# A nanobody against Pseudomonas amygdali Aot

The starting design was a 119-residue nanobody (VHH) directed at the arginine/ornithine transport operon protein Aot of Pseudomonas amygdali, possibly a single domain of it. All structures and effects on binding described here were computed, and none was tested experimentally.

Target sequence: MAAVEPVTTPVGGLLVFCAMPGEHVEAGQLIAEVIDPISDTVACIHALNAGLLYARSLRRMATAGMVIAHIAGTQAYRSGYLLSP

Starting nanobody: QVQLAETGGGLVQPGGARTLSCAASESINYFYSLGWYRQAPGKPRELVAEIRANGKIKYGDSLKGRFTISRDNAANTVNLQMNNLAPEDTALYYCNALLMYYYNRDDYWGQGTQVTVSS

Computed backbone of the complex, before any changes:
Amino acid sequence: MAAVEPVTTPVGGLLVFCAMPGEHVEAGQLIAEVIDPISDTVACIHALNAGLLYARSLRRMATAGMVIAHIAGTQAYRSGYLLSP
Amino acid sequence: QVQLAETGGGLVQPGGARTLSCAASESINYFYSLGWYRQAPGKPRELVAEIRANGKIKYGDSLKGRFTISRDNAANTVNLQMNNLAPEDTALYYCNALLMYYYNRDDYWGQGTQVTVSS
């Protein structure tokens, strides 16, 4: 059974994604930048777990604590038969 | 502690081509940016190419479109293809990786690989 990781940001700001829906990501992979529009300070948000990034926020801005993406874990035989080889 | 190892340097004739590779001890997908810098004797270190995790690529002004940076996820390397090399390209080439986790930033540098262009 696949686990779902909610990728969250602890800070608000402009969202710039580094990974696309449909992409298989690895544990620790950089998923997004959250940019403070006043200071231009960048916070980088990484995946905790490997899996399929199947959803990400369509908003241009995040707020603190917001879920910005979802990653579905993979099973040994097949999970998410929409994955690219 | 990220380690970076450059390969591919050496002697090349003018007009020649060469590919530099930088192997990282961590997945190259962890980094905010990966890049190549170079330093010729008596000159300051200068940007050659940078590839950002968000897909943006930046090249140094002096390269005249001759260089291409790319990632190779299968080999876990960041590569620099150099074409039409000239004596002014002679330098020590360094791999750089910038890891940003949250607001924390750590720069990592390789030891460098020498490229020498001479007839």

Residues are numbered sequentially along each chain, without an antibody numbering scheme.

All three binding loops met the target. CDR1 lay against the target loop running from Glu26 to Leu30. CDR2 reached the target's Val16, Cys18 and Leu30 and formed a salt bridge with Glu33. CDR3 ran along the target strand from Thr41 to His46, with nanobody Met100, Tyr101, Tyr102 and Tyr103 making the contacts. Each candidate was compared with the running best, initially this design.

## Y30Q

Replacing Tyr30 in CDR1 with glutamine greatly reduced predicted binding. The tyrosine had rested against target Gly28 and hydrogen-bonded to the backbone of Ala27. The candidate could not be placed reliably, so glutamine's contacts were unknown. The ring may have helped seat CDR1 in this particular design.

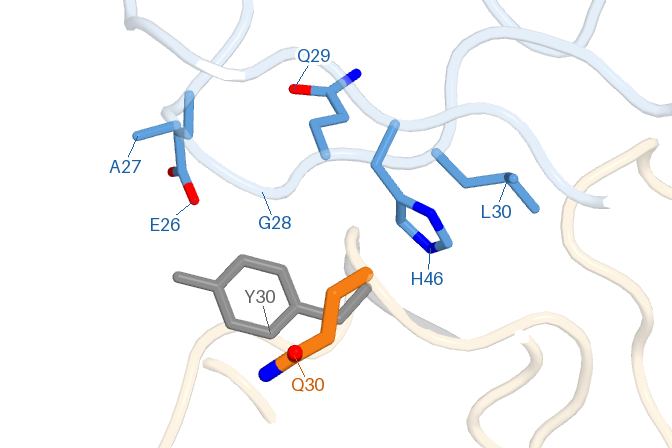
Y30Q beside target Glu26 to Leu30 and His46, with the old side chain in gray, the new one in orange and target residues in blue. The close-ups each come from a single predicted structure, whose polar contacts are dashed; only those that persist from model to model count as bonds in the text.

## R52D

R52D, in CDR2, scored far below the running best. Arg52 had formed a salt bridge with target Glu33, and no dependable binding arrangement emerged without it. Aspartate is shorter and oppositely charged, so it probably turned an attraction into a repulsion.

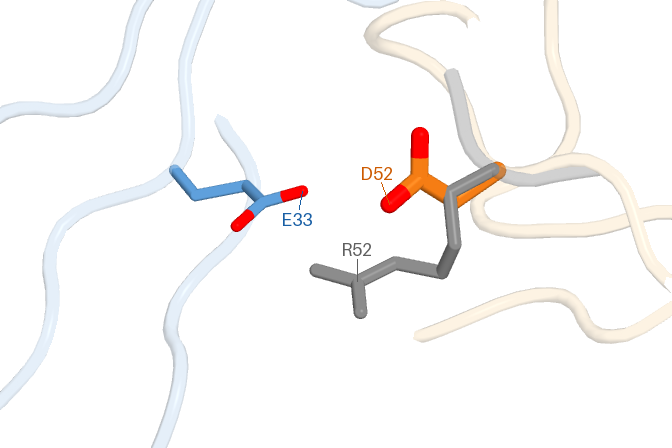
R52D laid onto the earlier design's pose, with target Glu33.

## Y101S

With serine for Tyr101 in CDR3, the nanobody was much less likely to bind, by the model. The tyrosine had leaned against target His46, whereas the candidate's position was uncertain. Serine keeps a hydroxyl but presumably offered too little surface to cover the histidine.

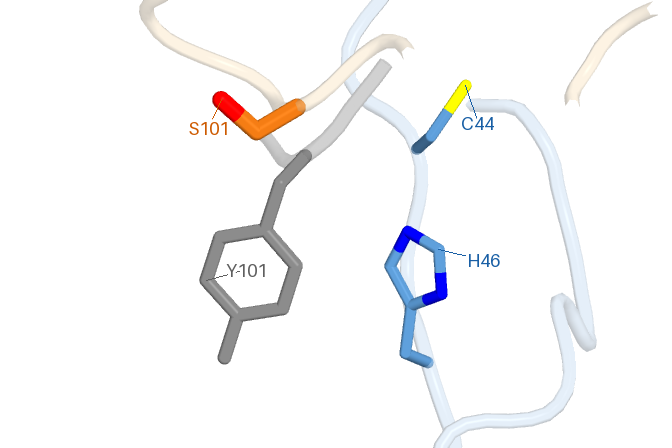
Y101S with target Cys44 and His46.

## Y30D

Aspartate at CDR1 position 30 was far inferior by the score. Tyrosine's contacts with target Ala27 and Gly28 gave way to an unresolved interface. Besides removing the ring, the change brought a negative charge to a loop bearing target Glu26, which may have been unfavorable.

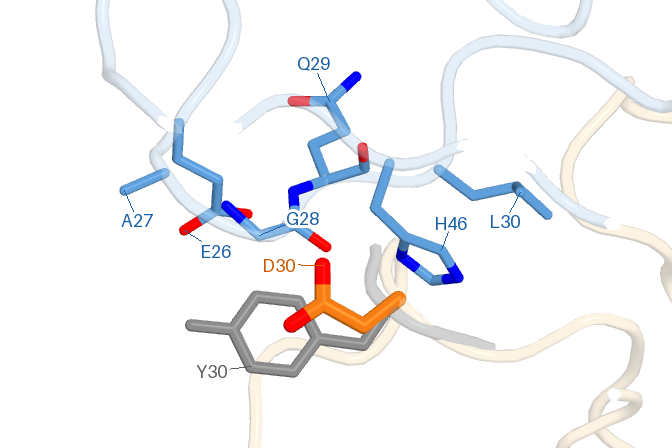
Y30D laid onto the earlier design's pose, with target Glu26 to Leu30 and His46.

## S27H

Predicted binding fell sharply with S27H in CDR1. Ser27 had hydrogen-bonded to target Glu26, and the histidine candidate docked without confidence. Histidine can also donate a hydrogen bond, but its bulkier ring may not have suited the spacing.

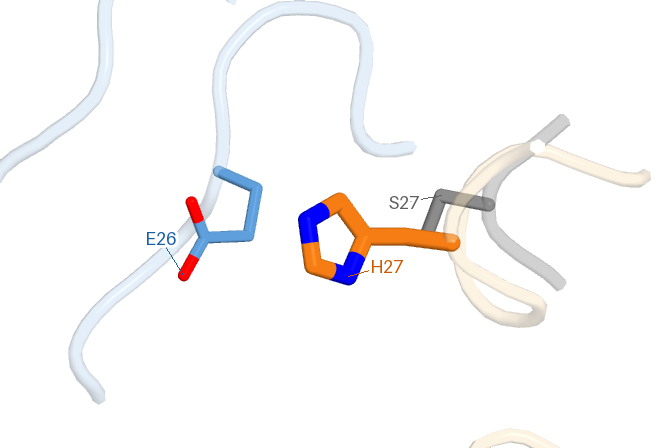
S27H with target Glu26.

## Y102S

The CDR3 change Y102S scored well below the running best. Tyr102 had nestled against target Pro10 and Ile45 while its backbone hydrogen-bonded to that of Cys44. No credible complex was obtained with serine. Since serine has the same backbone groups, the missing ring was the likelier cause.

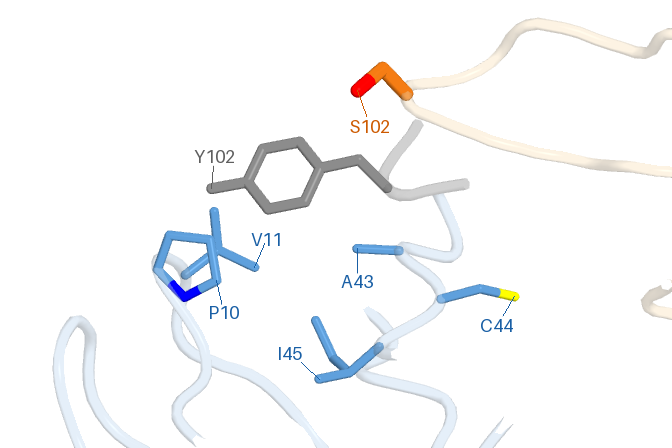
Y102S laid onto the earlier design's pose, with target Pro10, Val11 and Ala43 to Ile45.

## N54D

Changing Asn54 in CDR2 to aspartate made binding far less likely, by the model. Asparagine had touched target Val16, while the candidate lacked a trustworthy placement. The two side chains are almost the same size, which pointed to charge: a carboxylate would sit poorly beside nonpolar Val16 and acidic Glu33.

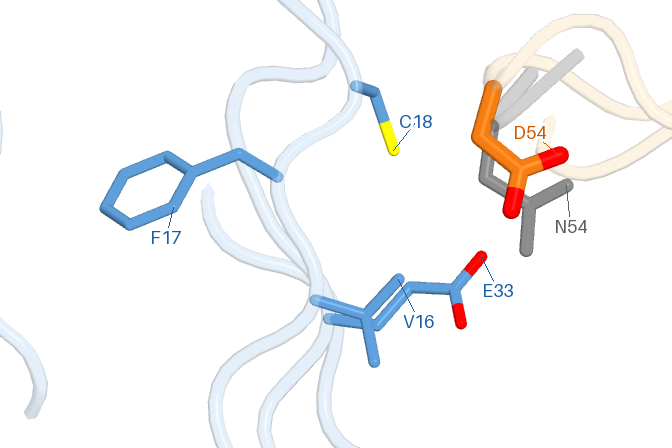
N54D laid onto the earlier design's pose, with target Val16 to Cys18 and Glu33.

## Y101T

Threonine in place of CDR3 Tyr101 was markedly inferior by the score. The contact with target His46 could no longer be established, because the whole arrangement was in doubt. Together with Y101S, this suggested that a small hydroxyl-bearing side chain could not stand in for the ring.

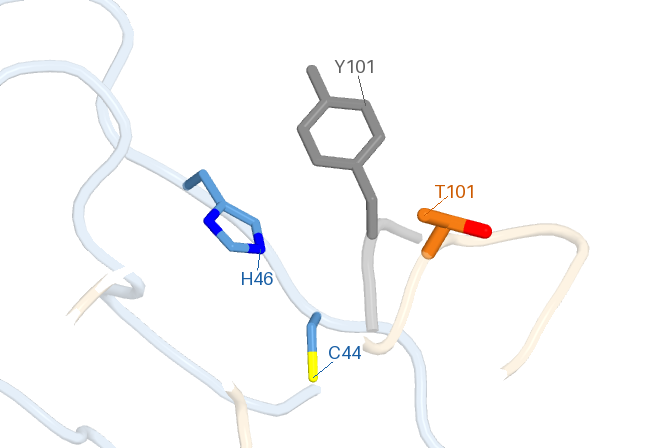
Y101T laid onto the earlier design's pose, with target Cys44 and His46.

## N29D

N29D, in CDR1, strongly reduced predicted binding. Nanobody Asn29 had hydrogen-bonded to target Glu26, lain against Gln29 and paired its backbone with that of Leu30. The model could not settle on a position for the candidate. Aspartate lacks the amide's hydrogen-bond donor and would probably repel Glu26.

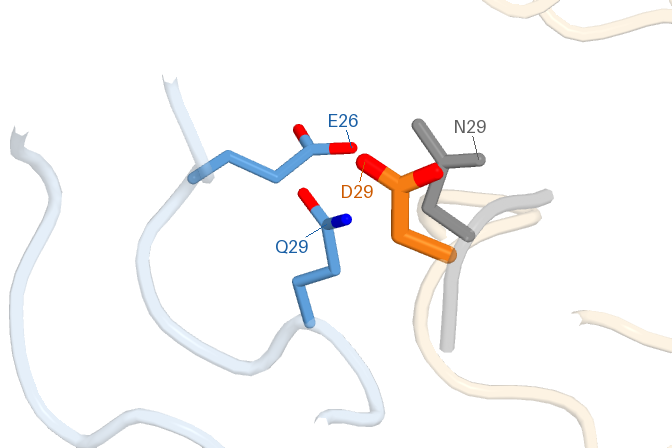
N29D laid onto the earlier design's pose, with target Glu26 and Gln29.

## N54R

Arginine at CDR2 position 54 improved predicted binding. Where asparagine had reached only target Val16, arginine lay along Val16, Cys18 and Glu33 and formed a salt bridge with Glu33. Its long carbon chain and positive tip apparently suited a patch that is partly nonpolar and partly acidic, consistent with the result for aspartate. N54R was carried forward as the running best.

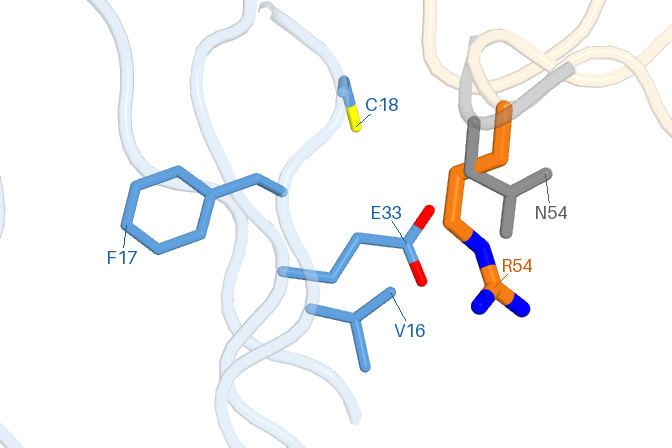
N54R with target Val16 to Cys18 and Glu33.

## L99R

Adding L99R in CDR3 gave a candidate far inferior by the score. Leu99 had only grazed target His46, yet with arginine the complex became uncertain. So slight a contact did not explain the result, although the leucine may have supported the loop's shape.

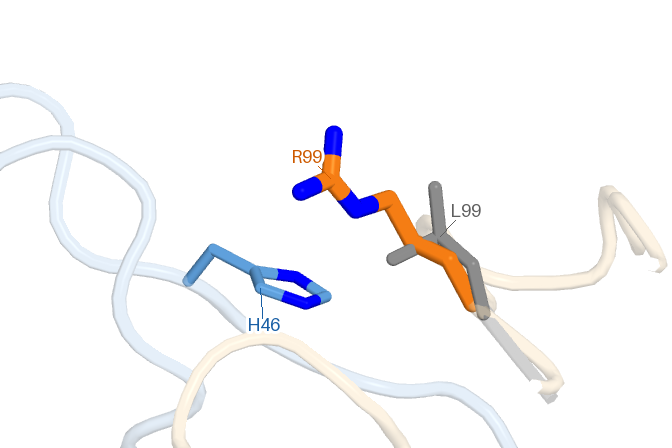
L99R with target His46.

## N29M

With methionine for CDR1 Asn29, the design scored far below the running best. Asparagine had engaged target Glu26, Gln29 and Leu30, and methionine yielded no reliable interface to compare. As both a charged and a nonpolar replacement had fared poorly, a compact, neutral, polar side chain seemed to fit best.

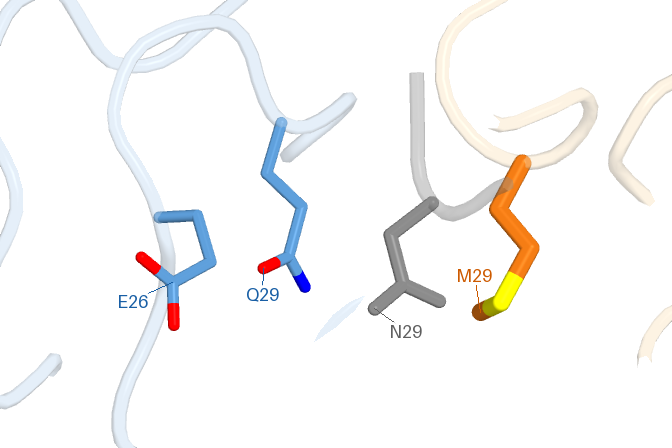
N29M with target Glu26 and Gln29.

## Y102N

Y102N, in CDR3, left the nanobody much less likely to bind, by the model. Tyrosine had covered target Pro10 and Ile45 and paired with the Cys44 backbone, but the asparagine candidate had no well-defined fit. Like serine, asparagine was probably too small and polar for that hydrophobic surface.

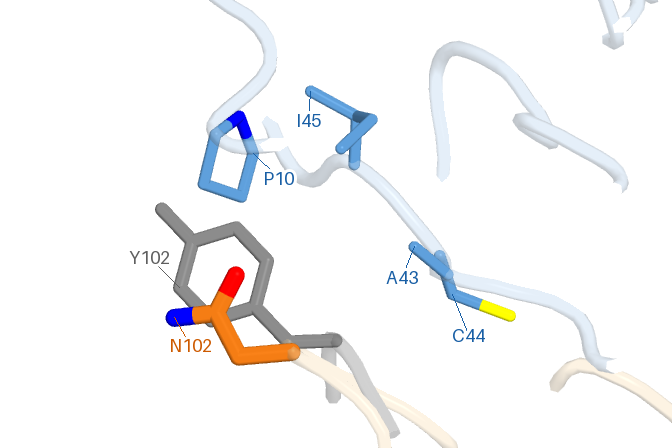
Y102N with target Pro10 and Ala43 to Ile45.

## M100W

Predicted binding was greatly reduced when tryptophan replaced Met100 in CDR3. Methionine had fitted against target Val42 and Cys44, with a backbone hydrogen bond to His46. The candidate's placement was unreliable. Both residues are hydrophobic, so the rigid indole may have been too bulky where a flexible chain could adapt.

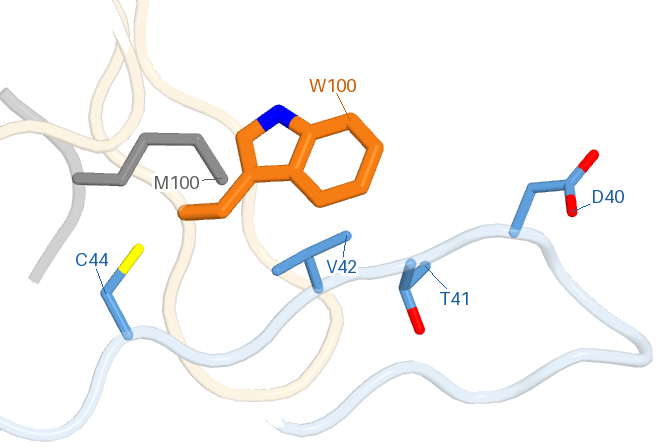
M100W with target Asp40 to Val42 and Cys44.

## Y30Q on the N54R background

Y30Q in CDR1, now combined with N54R, scored above the running best. Tyrosine's hydrogen bond to the target Ala27 backbone and its close contact with Gly28 were replaced by light touches on target Gly28, Gln29, Leu30 and His46. Nanobody Asn29 also lost its hydrogen bond to Glu26.

These contacts did not account for the gain. The same change had scored far below the starting design, so one possibility was that Arg54 anchored the complex well enough for CDR1 to adjust. N54R+Y30Q became the running best.

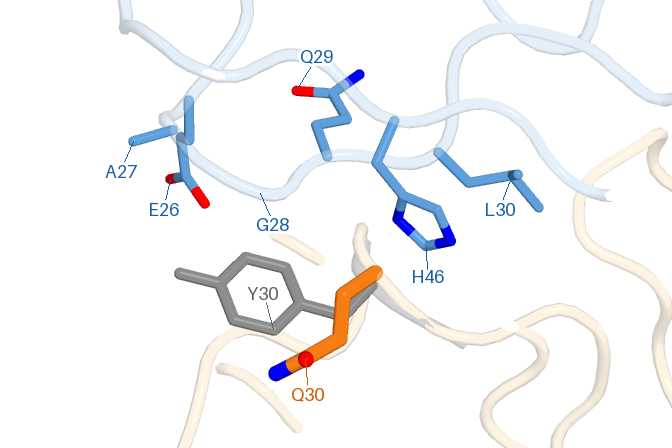
Y30Q with target Glu26 to Leu30 and His46.

## D106T

Threonine for Asp106 in CDR3 was superior by the score. Neither residue made a persistent contact with the target, so the interface offered no explanation. An effect on loop shape or overall charge was possible. The change was kept.

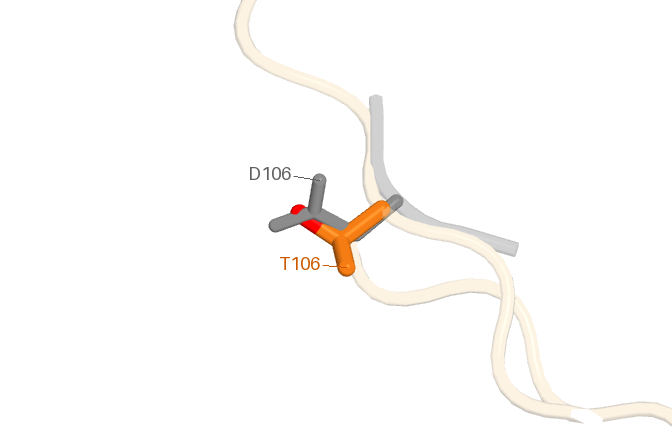
D106T, with no target residue close enough to be drawn.

## The resulting design

The overall best was Y30Q+N54R+D106T, which scored far above the starting design, although its predicted interface carried only moderate confidence. In this model, nanobody Gln30 made a backbone hydrogen bond to target His46.

Final nanobody: QVQLAETGGGLVQPGGARTLSCAASESINQFYSLGWYRQAPGKPRELVAEIRARGKIKYGDSLKGRFTISRDNAANTVNLQMNNLAPEDTALYYCNALLMYYYNRTDYWGQGTQVTVSS

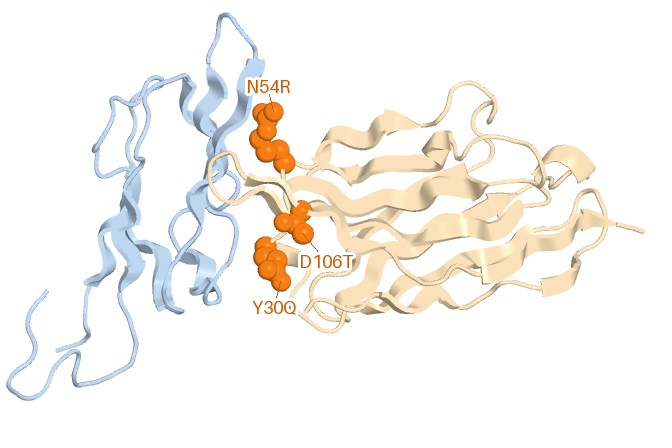
The whole final complex, with the target in pale blue, the nanobody in pale orange and the changed side chains as orange spheres.

## What the predictions favored

At target Glu33, the predictions favored positive charge from nanobody Arg52 and Arg54, with the latter also covering Val16 and Cys18. Along the Thr41 to His46 strand, they favored flexible, hydrophobic Met100 and aromatic Tyr101 and Tyr102, with backbone pairing to target Cys44. Nanobody Tyr32 and Tyr103 also contributed contacts but were never varied.

Against the target's Glu26 loop, small neutral polar side chains were preferred at nanobody positions 27 and 29. Glutamine at 30 helped only with Arg54 present. Leu99 and Thr106 were favored despite little or no target contact.

The changes to avoid, by these predictions, were aspartate near target Glu26 or Glu33, small polar replacements for nanobody Tyr101 and Tyr102, and the larger side chains tried at positions 27, 29, 99 and 100.